# Fitting a minibinder to ribosomal protein eS6

The surface covered by this binder lies on the small ribosomal subunit protein eS6 of Thermoplasma volcanium. It spans helix, strand and loop segments and mixes charged side chains with nonpolar ones.

Target sequence: MANSLAIIADPKTGKTYKREIPSERMSSLIGRKIGEEVDGVFFDLVGYKMKITGGSSVDGFAMRPDLQTQGKKQILVKYTSGYRGKNGIRKRITARGSIIGSDITQINLKITQYGPTPIEEKKDDQQA

Starting binder, 63 residues: MDLEWLRRILKELLYLLKNRKLSAAEVQRQFEEAIKLFPDDDPEVRRLKRRFKEAFNRIVEEQ

Co-folded model of the target and the binder:
């Protein structure tokens, strides 16, 4: 699979739109992080602006906005429930950082500025 | 290299400029962002940039 998937949320309508992004265009996003605004031209939405809200790696790890890294890192977190959480016990988990890298296969965005052209559902967003 | 995507984007930018649906400043900014994806030394990329700039200037002059 040469393409990455962009999931674009429209907060006005509550709809989401899927765009397959060639790896060549996805390379323009490498190095950007959760919270950064990007131009919609990369997703065929000329005049729009969007904010990166998250993403997923090829390994299935979701990006964490609180890690300022471009990769996977083991971090210590507290258990959130059960007796281990009440005792303050920490566990080591693998987390994916907030900076876009070549391992990201899905990126989530939300529209922050609307362009003049209506958003159209593409045929390849429909399940055949 | 996705030159067909670039051609489509540049055509849409000129359409939006001509129909006053997007400001000239914003069209210029989005042109610059799109063209960054392509090598500066590709002859077809250079031709597309020249044609875009000529059309852009003509449209702005007419408005």
């Amino acid at each position: 699979m040469a393409n990455s998937l962009a999931i674009i949320a429209d907060p006005k309508t509550g709809k989401t739109y899927k765009r397959e992004i060639p790896s060549e265009r996805m390379s323009s996003l490498i190095g950007r992080k959760i919270g950064e605004e990007v131009d919609g031209v990369f997703f065929d939405l000329v005049g729009y602006k969007m904010k990166i809200t998250g993403g997923s790696s090829v390994d299935g790890f979701a990006m964490r906005p609180d890690l300022q890294t471009q990769g996977k890192k083991q971090i210590l977190v507290k258990y959130t429930s059960g007796y281990r959480g009440k005792n303050g016990i920490r566990k080591r988990i693998t987390a994916r950082g907030s900076i876009i890298g070549s391992d990201i296969t899905q990126i989530n965005l939300k529209i922050t500025q609307y362009g003049p052209t209506p958003i159209e559902e593409k045929k390849d967003d429909q399940q055949a | 290299m996705d030159l067909e995507w670039l051609r489509r984007i540049l055509k849409e930018l000129l359409y939006l400029l001509k129909n006053r649906k997007l400001s000239a400043a914003e069209v210029q900014r989005q042109f610059e962002e799109a063209i960054k994806l392509f090598p500066d030394d590709d002859p077809e990329v250079r031709r597309l940039k020249r044609r875009f700039k000529e059309a852009f200037n003509r449209i702005v002059e007419e408005q």

All structures and outcomes were computed predictions, and none was measured by experiment. Each design was made from the running best. Residues belong to the binder unless marked as the target's.

## Design 1

This design had histidine in place of loop residue Asp2, aspartate in place of Trp5 and tyrosine in place of Ile9 in helix 1, and tyrosine in place of Leu37 in helix 2. The starting binder had no reliable placement on the target, so the old contacts were unknown.

The design scored below the start, which remained the running best. Its placement was also uncertain, leaving the loss unexplained.

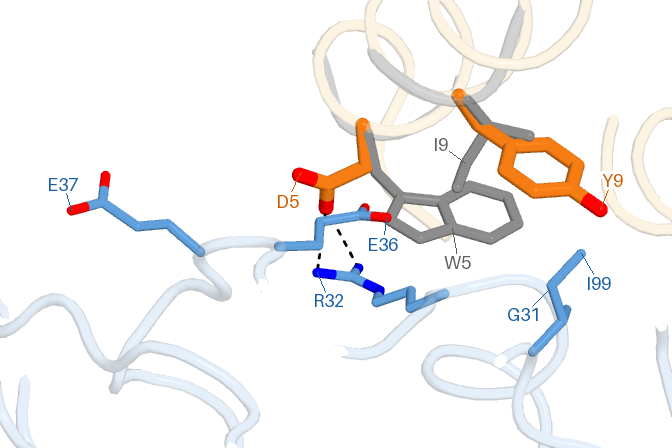
Aspartate and tyrosine (orange) in place of Trp5 and Ile9 (gray), with the old binder overlaid on the new pose and target Arg32, Glu36, Glu37 and Ile99 in blue. Dashes in these pictures mark polar contacts in a single prediction; only those that persist from model to model count as bonds in the text.

## Design 2

Methionine went in place of loop residue Leu22, asparagine in place of Gln30 in helix 2, and arginine in place of Lys53 in helix 3. Again, the old contacts were unknown.

The modelled interaction got stronger, and this became the running best. Met22 lay against target Val46, Gly47 and Pro116, Asn30 hydrogen-bonded to the backbone of target Gly47, and Arg53 made no lasting contact. Flexible methionine may have fitted the nonpolar patch while the shorter amide suited the backbone, but neither was tested alone.

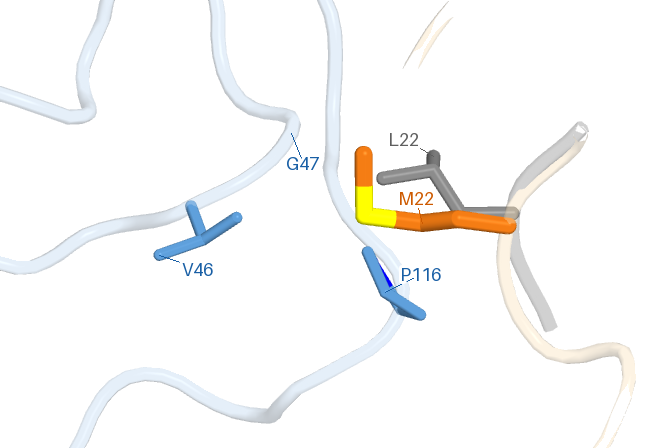
Methionine in place of Leu22, with target Val46, Gly47 and Pro116.

## Design 3

Helix 2 received methionine in place of both Gln28 and Ile35 and arginine in place of Glu33, and helix 3 received arginine in place of Glu61. Only Glu33 had held steady contacts, forming a salt bridge with target Arg32 and resting against target Phe42 and the similarly charged Asp39.

The design scored far below the running best and lost its defined placement. The charge reversal could not be blamed by itself, since replacing Ile35, for example, might have disturbed the binder's own packing.

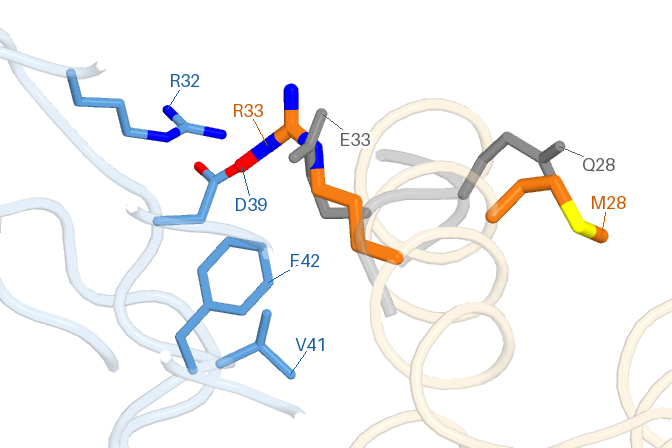
Arginine in place of Glu33 and methionine in place of Gln28, with target Arg32, Asp39 and Phe42.

## Design 4

The mutations were arginine in place of Asp2, histidine in place of Leu16 in helix 1, and methionine in place of Asn30. Asp2 had sat near target Glu24, Leu16 had touched target Val46 and Pro116, and Asn30 had bonded to target Gly47.

Together they were predicted to impair binding severely, and no dependable arrangement emerged. Methionine cannot reproduce an amide's hydrogen bonding, which may have contributed.

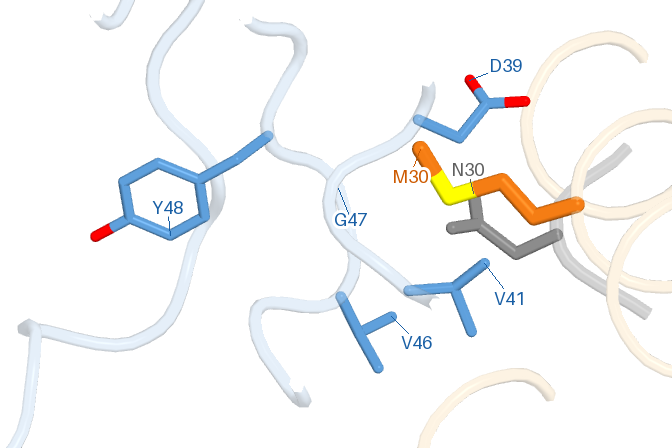
Methionine in place of Asn30, with target Val46, Gly47 and Tyr48.

## Design 5

Helix 1 took valine in place of Ile9 and methionine in place of Leu13, which had touched target Val41 and Val46, respectively. Histidine went in place of both Asn30, the partner of target Gly47, and Leu37, which had met target Arg25, Ser28 and Phe42.

The modelled interaction got much weaker, and its contacts could not be assigned. The rigid, polar histidine rings perhaps suited neither the backbone hydrogen bond nor the packing against target Phe42.

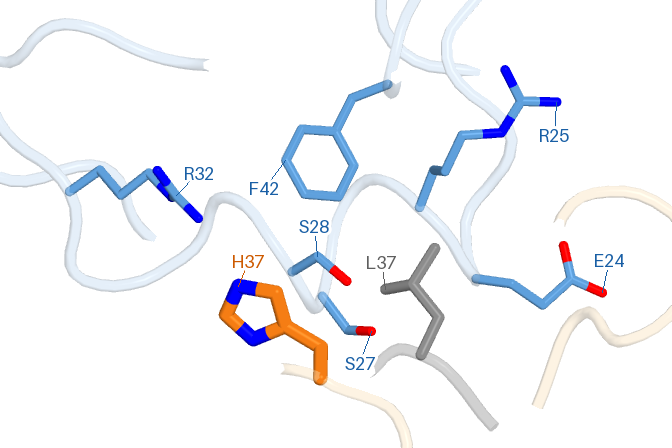
Histidine in place of Leu37, with target Arg25, Ser28 and Phe42.

## Design 6

This design put arginine in place of both Trp5 and Leu37, leucine in place of Glu12 in helix 1, and isoleucine in place of the noncontacting Arg53. Trp5 had lain against target Arg25 and Val41 and hydrogen-bonded to target Asp44. Glu12 had touched target Val46, and Leu37 target Arg25, Ser28 and Phe42.

It scored far below the running best, with no settled position. Two new positive charges where the binder had met target Arg25 were a plausible cause.

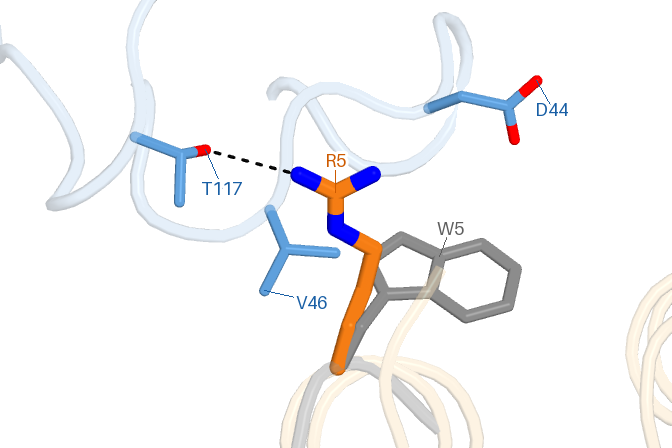
Arginine in place of Trp5, old binder overlaid on the new pose, with target Asp44, Val46 and Thr117.

## Design 7

Lysine went in place of Ala25 in helix 2, and arginine in place of both Glu33 and helix 3's Lys49. Only Glu33 had steadily engaged the target, at its Arg32, Asp39 and Phe42.

Predicted binding was greatly impaired, and the placement became unreliable. The lost salt bridge was one candidate, but indirect effects of the other mutations were also possible.

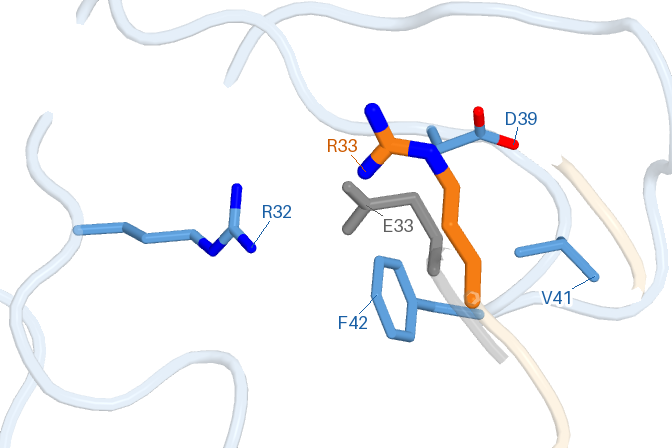
Arginine in place of Glu33, with target Arg32, Asp39 and Phe42.

## Design 8

This design had isoleucine in place of Leu10 in helix 1, methionine in place of Gln28, arginine in place of Glu33, and serine in place of loop residue Asp41. Only Glu33, beside target Arg32, Asp39 and Phe42, had made lasting contacts.

It scored above the running best, and all four mutations were carried forward. Arg33 formed a salt bridge with target Asp39, plausibly turning repulsion into attraction, although Leu16 lost contact with target Val46 and Met22 with target Gly47. The other new residues made no steady contact. Because designs 3 and 7 also contained Arg33, the accompanying mutations evidently mattered.

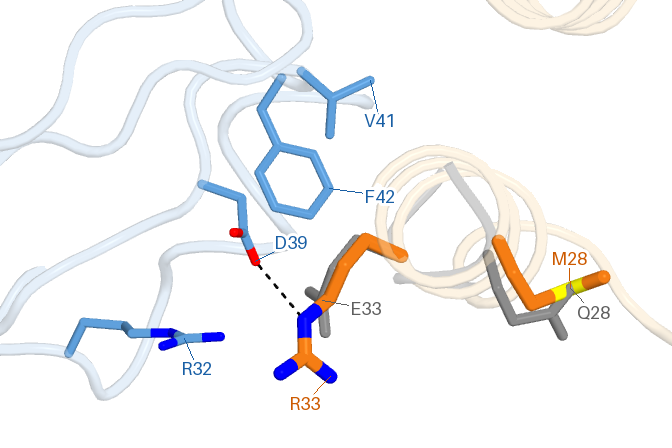
Arginine in place of Glu33 and methionine in place of Gln28, with target Arg32, Asp39 and Phe42.

## Design 9

Phenylalanine went in place of Glu12, tyrosine in place of Met22, and serine in place of both Arg29 and Asn30 in helix 2. Arg29 had sat near the like charge of target Lys49. The others had touched target Val46, with Asn30 also bonding to target Gly47.

The modelled interaction got far weaker, leaving no trustworthy contacts. Two aromatic rings may have crowded target Val46, and serine may have been too short to reach the backbone.

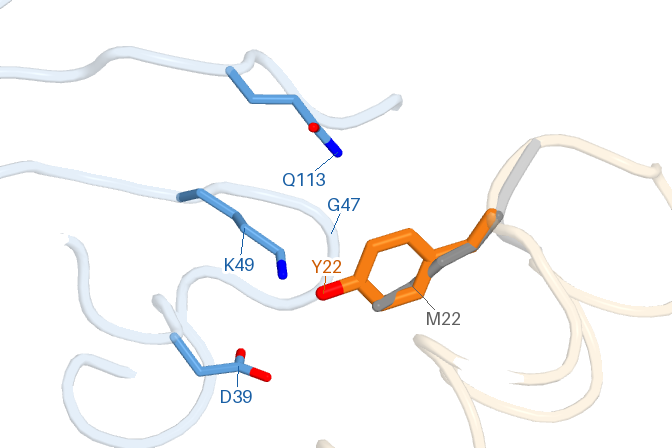
Tyrosine in place of Met22, old binder overlaid on the new pose, with target Asp39, Gly47, Lys49 and Gln113.

## Design 10

The mutations were lysine in place of Ala25, glutamate in place of loop residue Asp40, and arginine in place of Glu61. None of the old residues had consistently touched the target.

The design scored about level with the running best and was not kept. The new side chains also lacked steady contacts, and gains and losses elsewhere apparently balanced. With design 8, this shifted suspicion to the Ile35 mutation in design 3 and the Lys49 mutation in design 7, though target contacts explained neither.

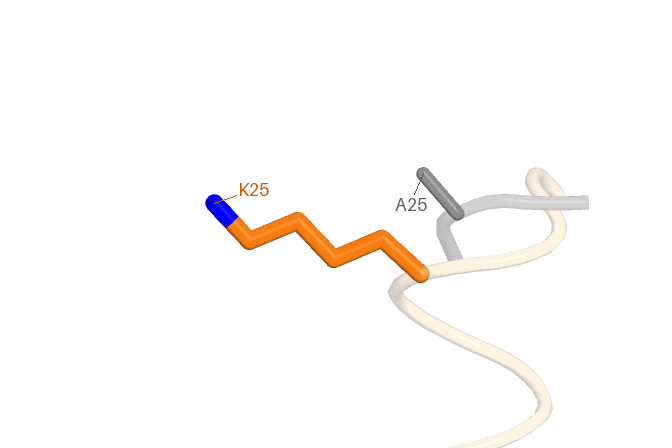
Lysine in place of Ala25, with no target residue near enough to draw.

## Design 11

Tryptophan went in place of Leu16, lysine in place of Arg33, and isoleucine in place of Leu37. Leu16 had touched target Pro116, Arg33 had paired with target Asp39, and Leu37 had met target Arg25, Ser28 and Phe42.

The set was predicted to improve binding and became the running best. Trp16 rested on target Pro116, and Ile37 on target Glu24, Arg25 and Phe42. Lys33 kept the salt bridge and reached target Phe42, despite the nearby positive charge of target Arg32. Ile9 gained contact with target Val46 as Asn30 lost it, and Glu12 hydrogen-bonded to target Thr117. Aromatic rings often pack well on proline, so a closer fit was plausible, but no single mutation could take the credit.

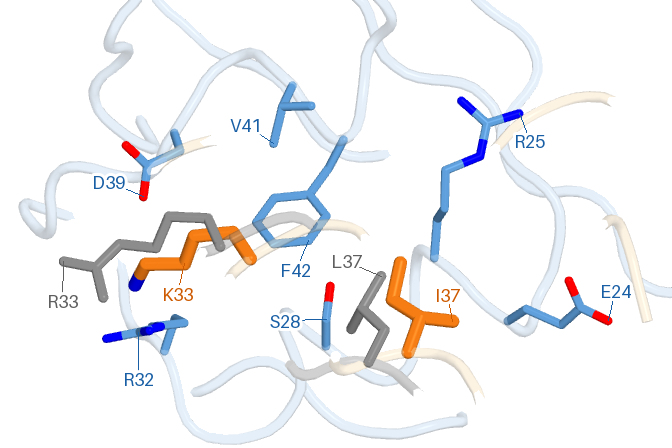
Isoleucine in place of Leu37 and lysine in place of Arg33, with target Glu24, Arg25, Arg32, Asp39 and Phe42.

## Design 12

This design had glutamine in place of Trp5, glycine in place of Ile9, and phenylalanine in place of Asn30. Trp5 had engaged target Arg25 and Asp44, Ile9 target Val41 and Val46, and Asn30 target Gly47.

It scored far below the running best and could not be placed reliably. Likely causes included lost nonpolar surface, a helix loosened by glycine, and removal of the hydrogen-bonding amide at position 30.

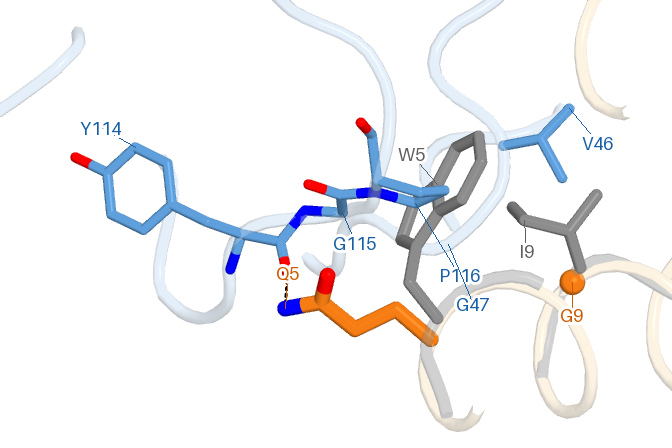
Glutamine in place of Trp5 and glycine in place of Ile9, old binder overlaid on the new pose, with target Val46, Gly47 and Pro116.

## Design 13

Serine went in place of Asp2, leucine in place of Glu12, and isoleucine in place of Lys33. Asp2 had only grazed target Glu24, whereas Glu12 had engaged target Val46 and Thr117, and Lys33 target Asp39 and Phe42.

The modelled interaction weakened sharply, and its geometry became uncertain. Nonpolar side chains could supply neither the hydrogen bond to target Thr117 nor the salt bridge, which probably contributed.

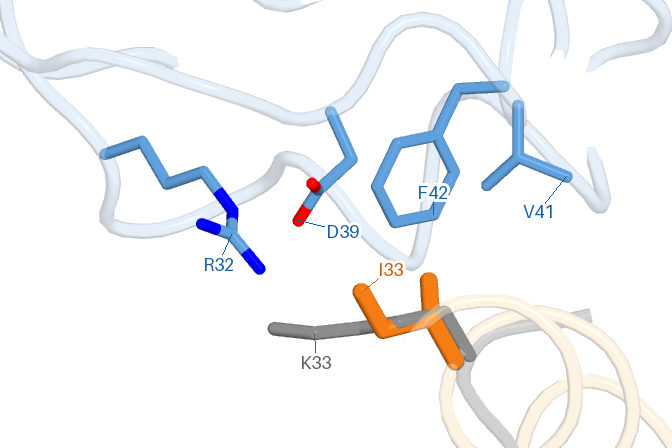
Isoleucine in place of Lys33, with target Arg32, Asp39 and Phe42.

## Design 14

The mutations were tyrosine in place of Leu13, tryptophan in place of loop residue Lys21, valine in place of Met22, and histidine in place of Ile37. The first three had together covered target Val46, Gly47 and Pro116, while Ile37 had met target Glu24, Arg25 and Phe42.

They were predicted to impair binding greatly, and no clear docking position remained. Bulky rings and a shorter residue 22 may have spoiled the fit over the target's loops.

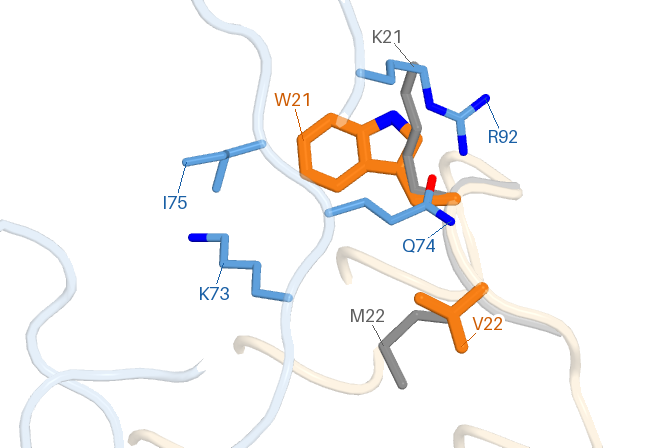
Tryptophan in place of Lys21 and valine in place of Met22, old binder overlaid on the new pose, with target Lys73, Gln74, Ile75 and Arg92.

## Design 15

Lysine went in place of Asp2, valine in place of Trp5, and glutamine in place of Met22. Asp2 had brushed target Glu24, Trp5 had engaged target Arg25 and Asp44, and Met22 had covered target Val46, Gly47 and Pro116.

The design scored far below the running best, without a credible placement. Valine lacks tryptophan's broad ring and hydrogen-bond donor, and glutamine is more polar than methionine, so both patches may have suffered.

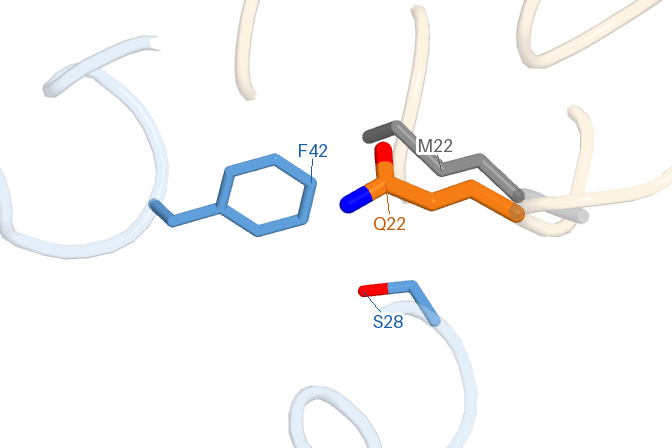
Glutamine in place of Met22, old binder overlaid on the new pose, with target Ser28 and Phe42.

## Design 16

This design put arginine in place of Trp5 and leucine in place of both Glu12 and Trp16. Trp5 had contacted target Arg25 and Asp44, Glu12 target Val46 and Thr117, and Trp16 target Pro116.

The modelled interaction got much weaker, and the binder's position was unresolved. Earlier running bests had tolerated Leu16, so the mutations at positions 5 and 12, shared with design 6, were the likelier causes.

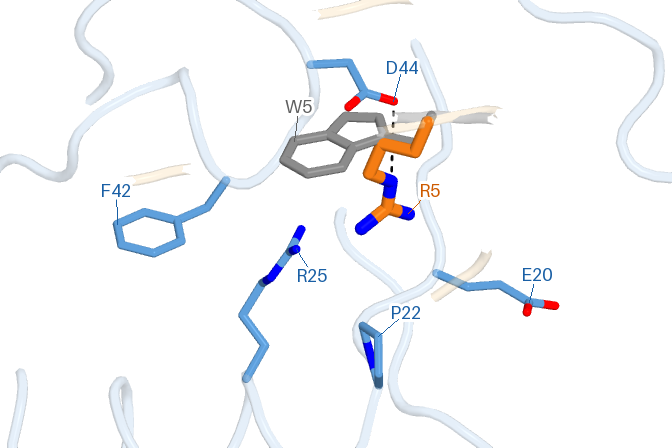
Arginine in place of Trp5, old binder overlaid on the new pose, with target Arg25, Phe42 and Asp44.

## What the target wants from a binder

Design 11 was the overall best, combining its own mutations with those retained from designs 2 and 8. It scored far above the start, and its interface was predicted with moderate confidence.

Final sequence: MDLEWLRRIIKELLYWLKNRKMSAAEVMRNFEKAIKIFPDSDPEVRRLKRRFREAFNRIVEEQ

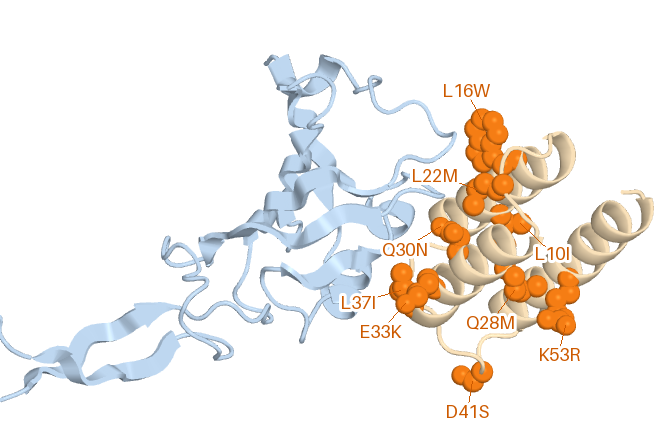
The whole final complex, with the target pale blue, the binder pale orange and side chains that differ from the start as orange spheres.

Because mutations always came in groups, preferences at single positions remain inferences. The predictions favor nonpolar cover for target Val41, Val46 and Pro116, supplied by aliphatic Ile9 and Leu13, tryptophan or leucine at position 16, and flexible Met22, with Lys21 alongside. They also favor isoleucine or leucine at position 37, against target Arg25 and Phe42.

Around this packing, the favored polar partners are Trp5 for target Asp44, Glu12 for target Thr117, and Asn30 for the backbone of target Gly47. At position 33, lysine or arginine can pair with target Asp39, although that charge did not guarantee a gain.

The predictions disfavor combinations that replace Trp5, Glu12 or Asn30, put aromatic, short or polar residues at position 22, or bring histidine, tyrosine or arginine to position 37. They also suggest caution at positions such as 35 and 49, where a mutation may matter without any steady contact with the target.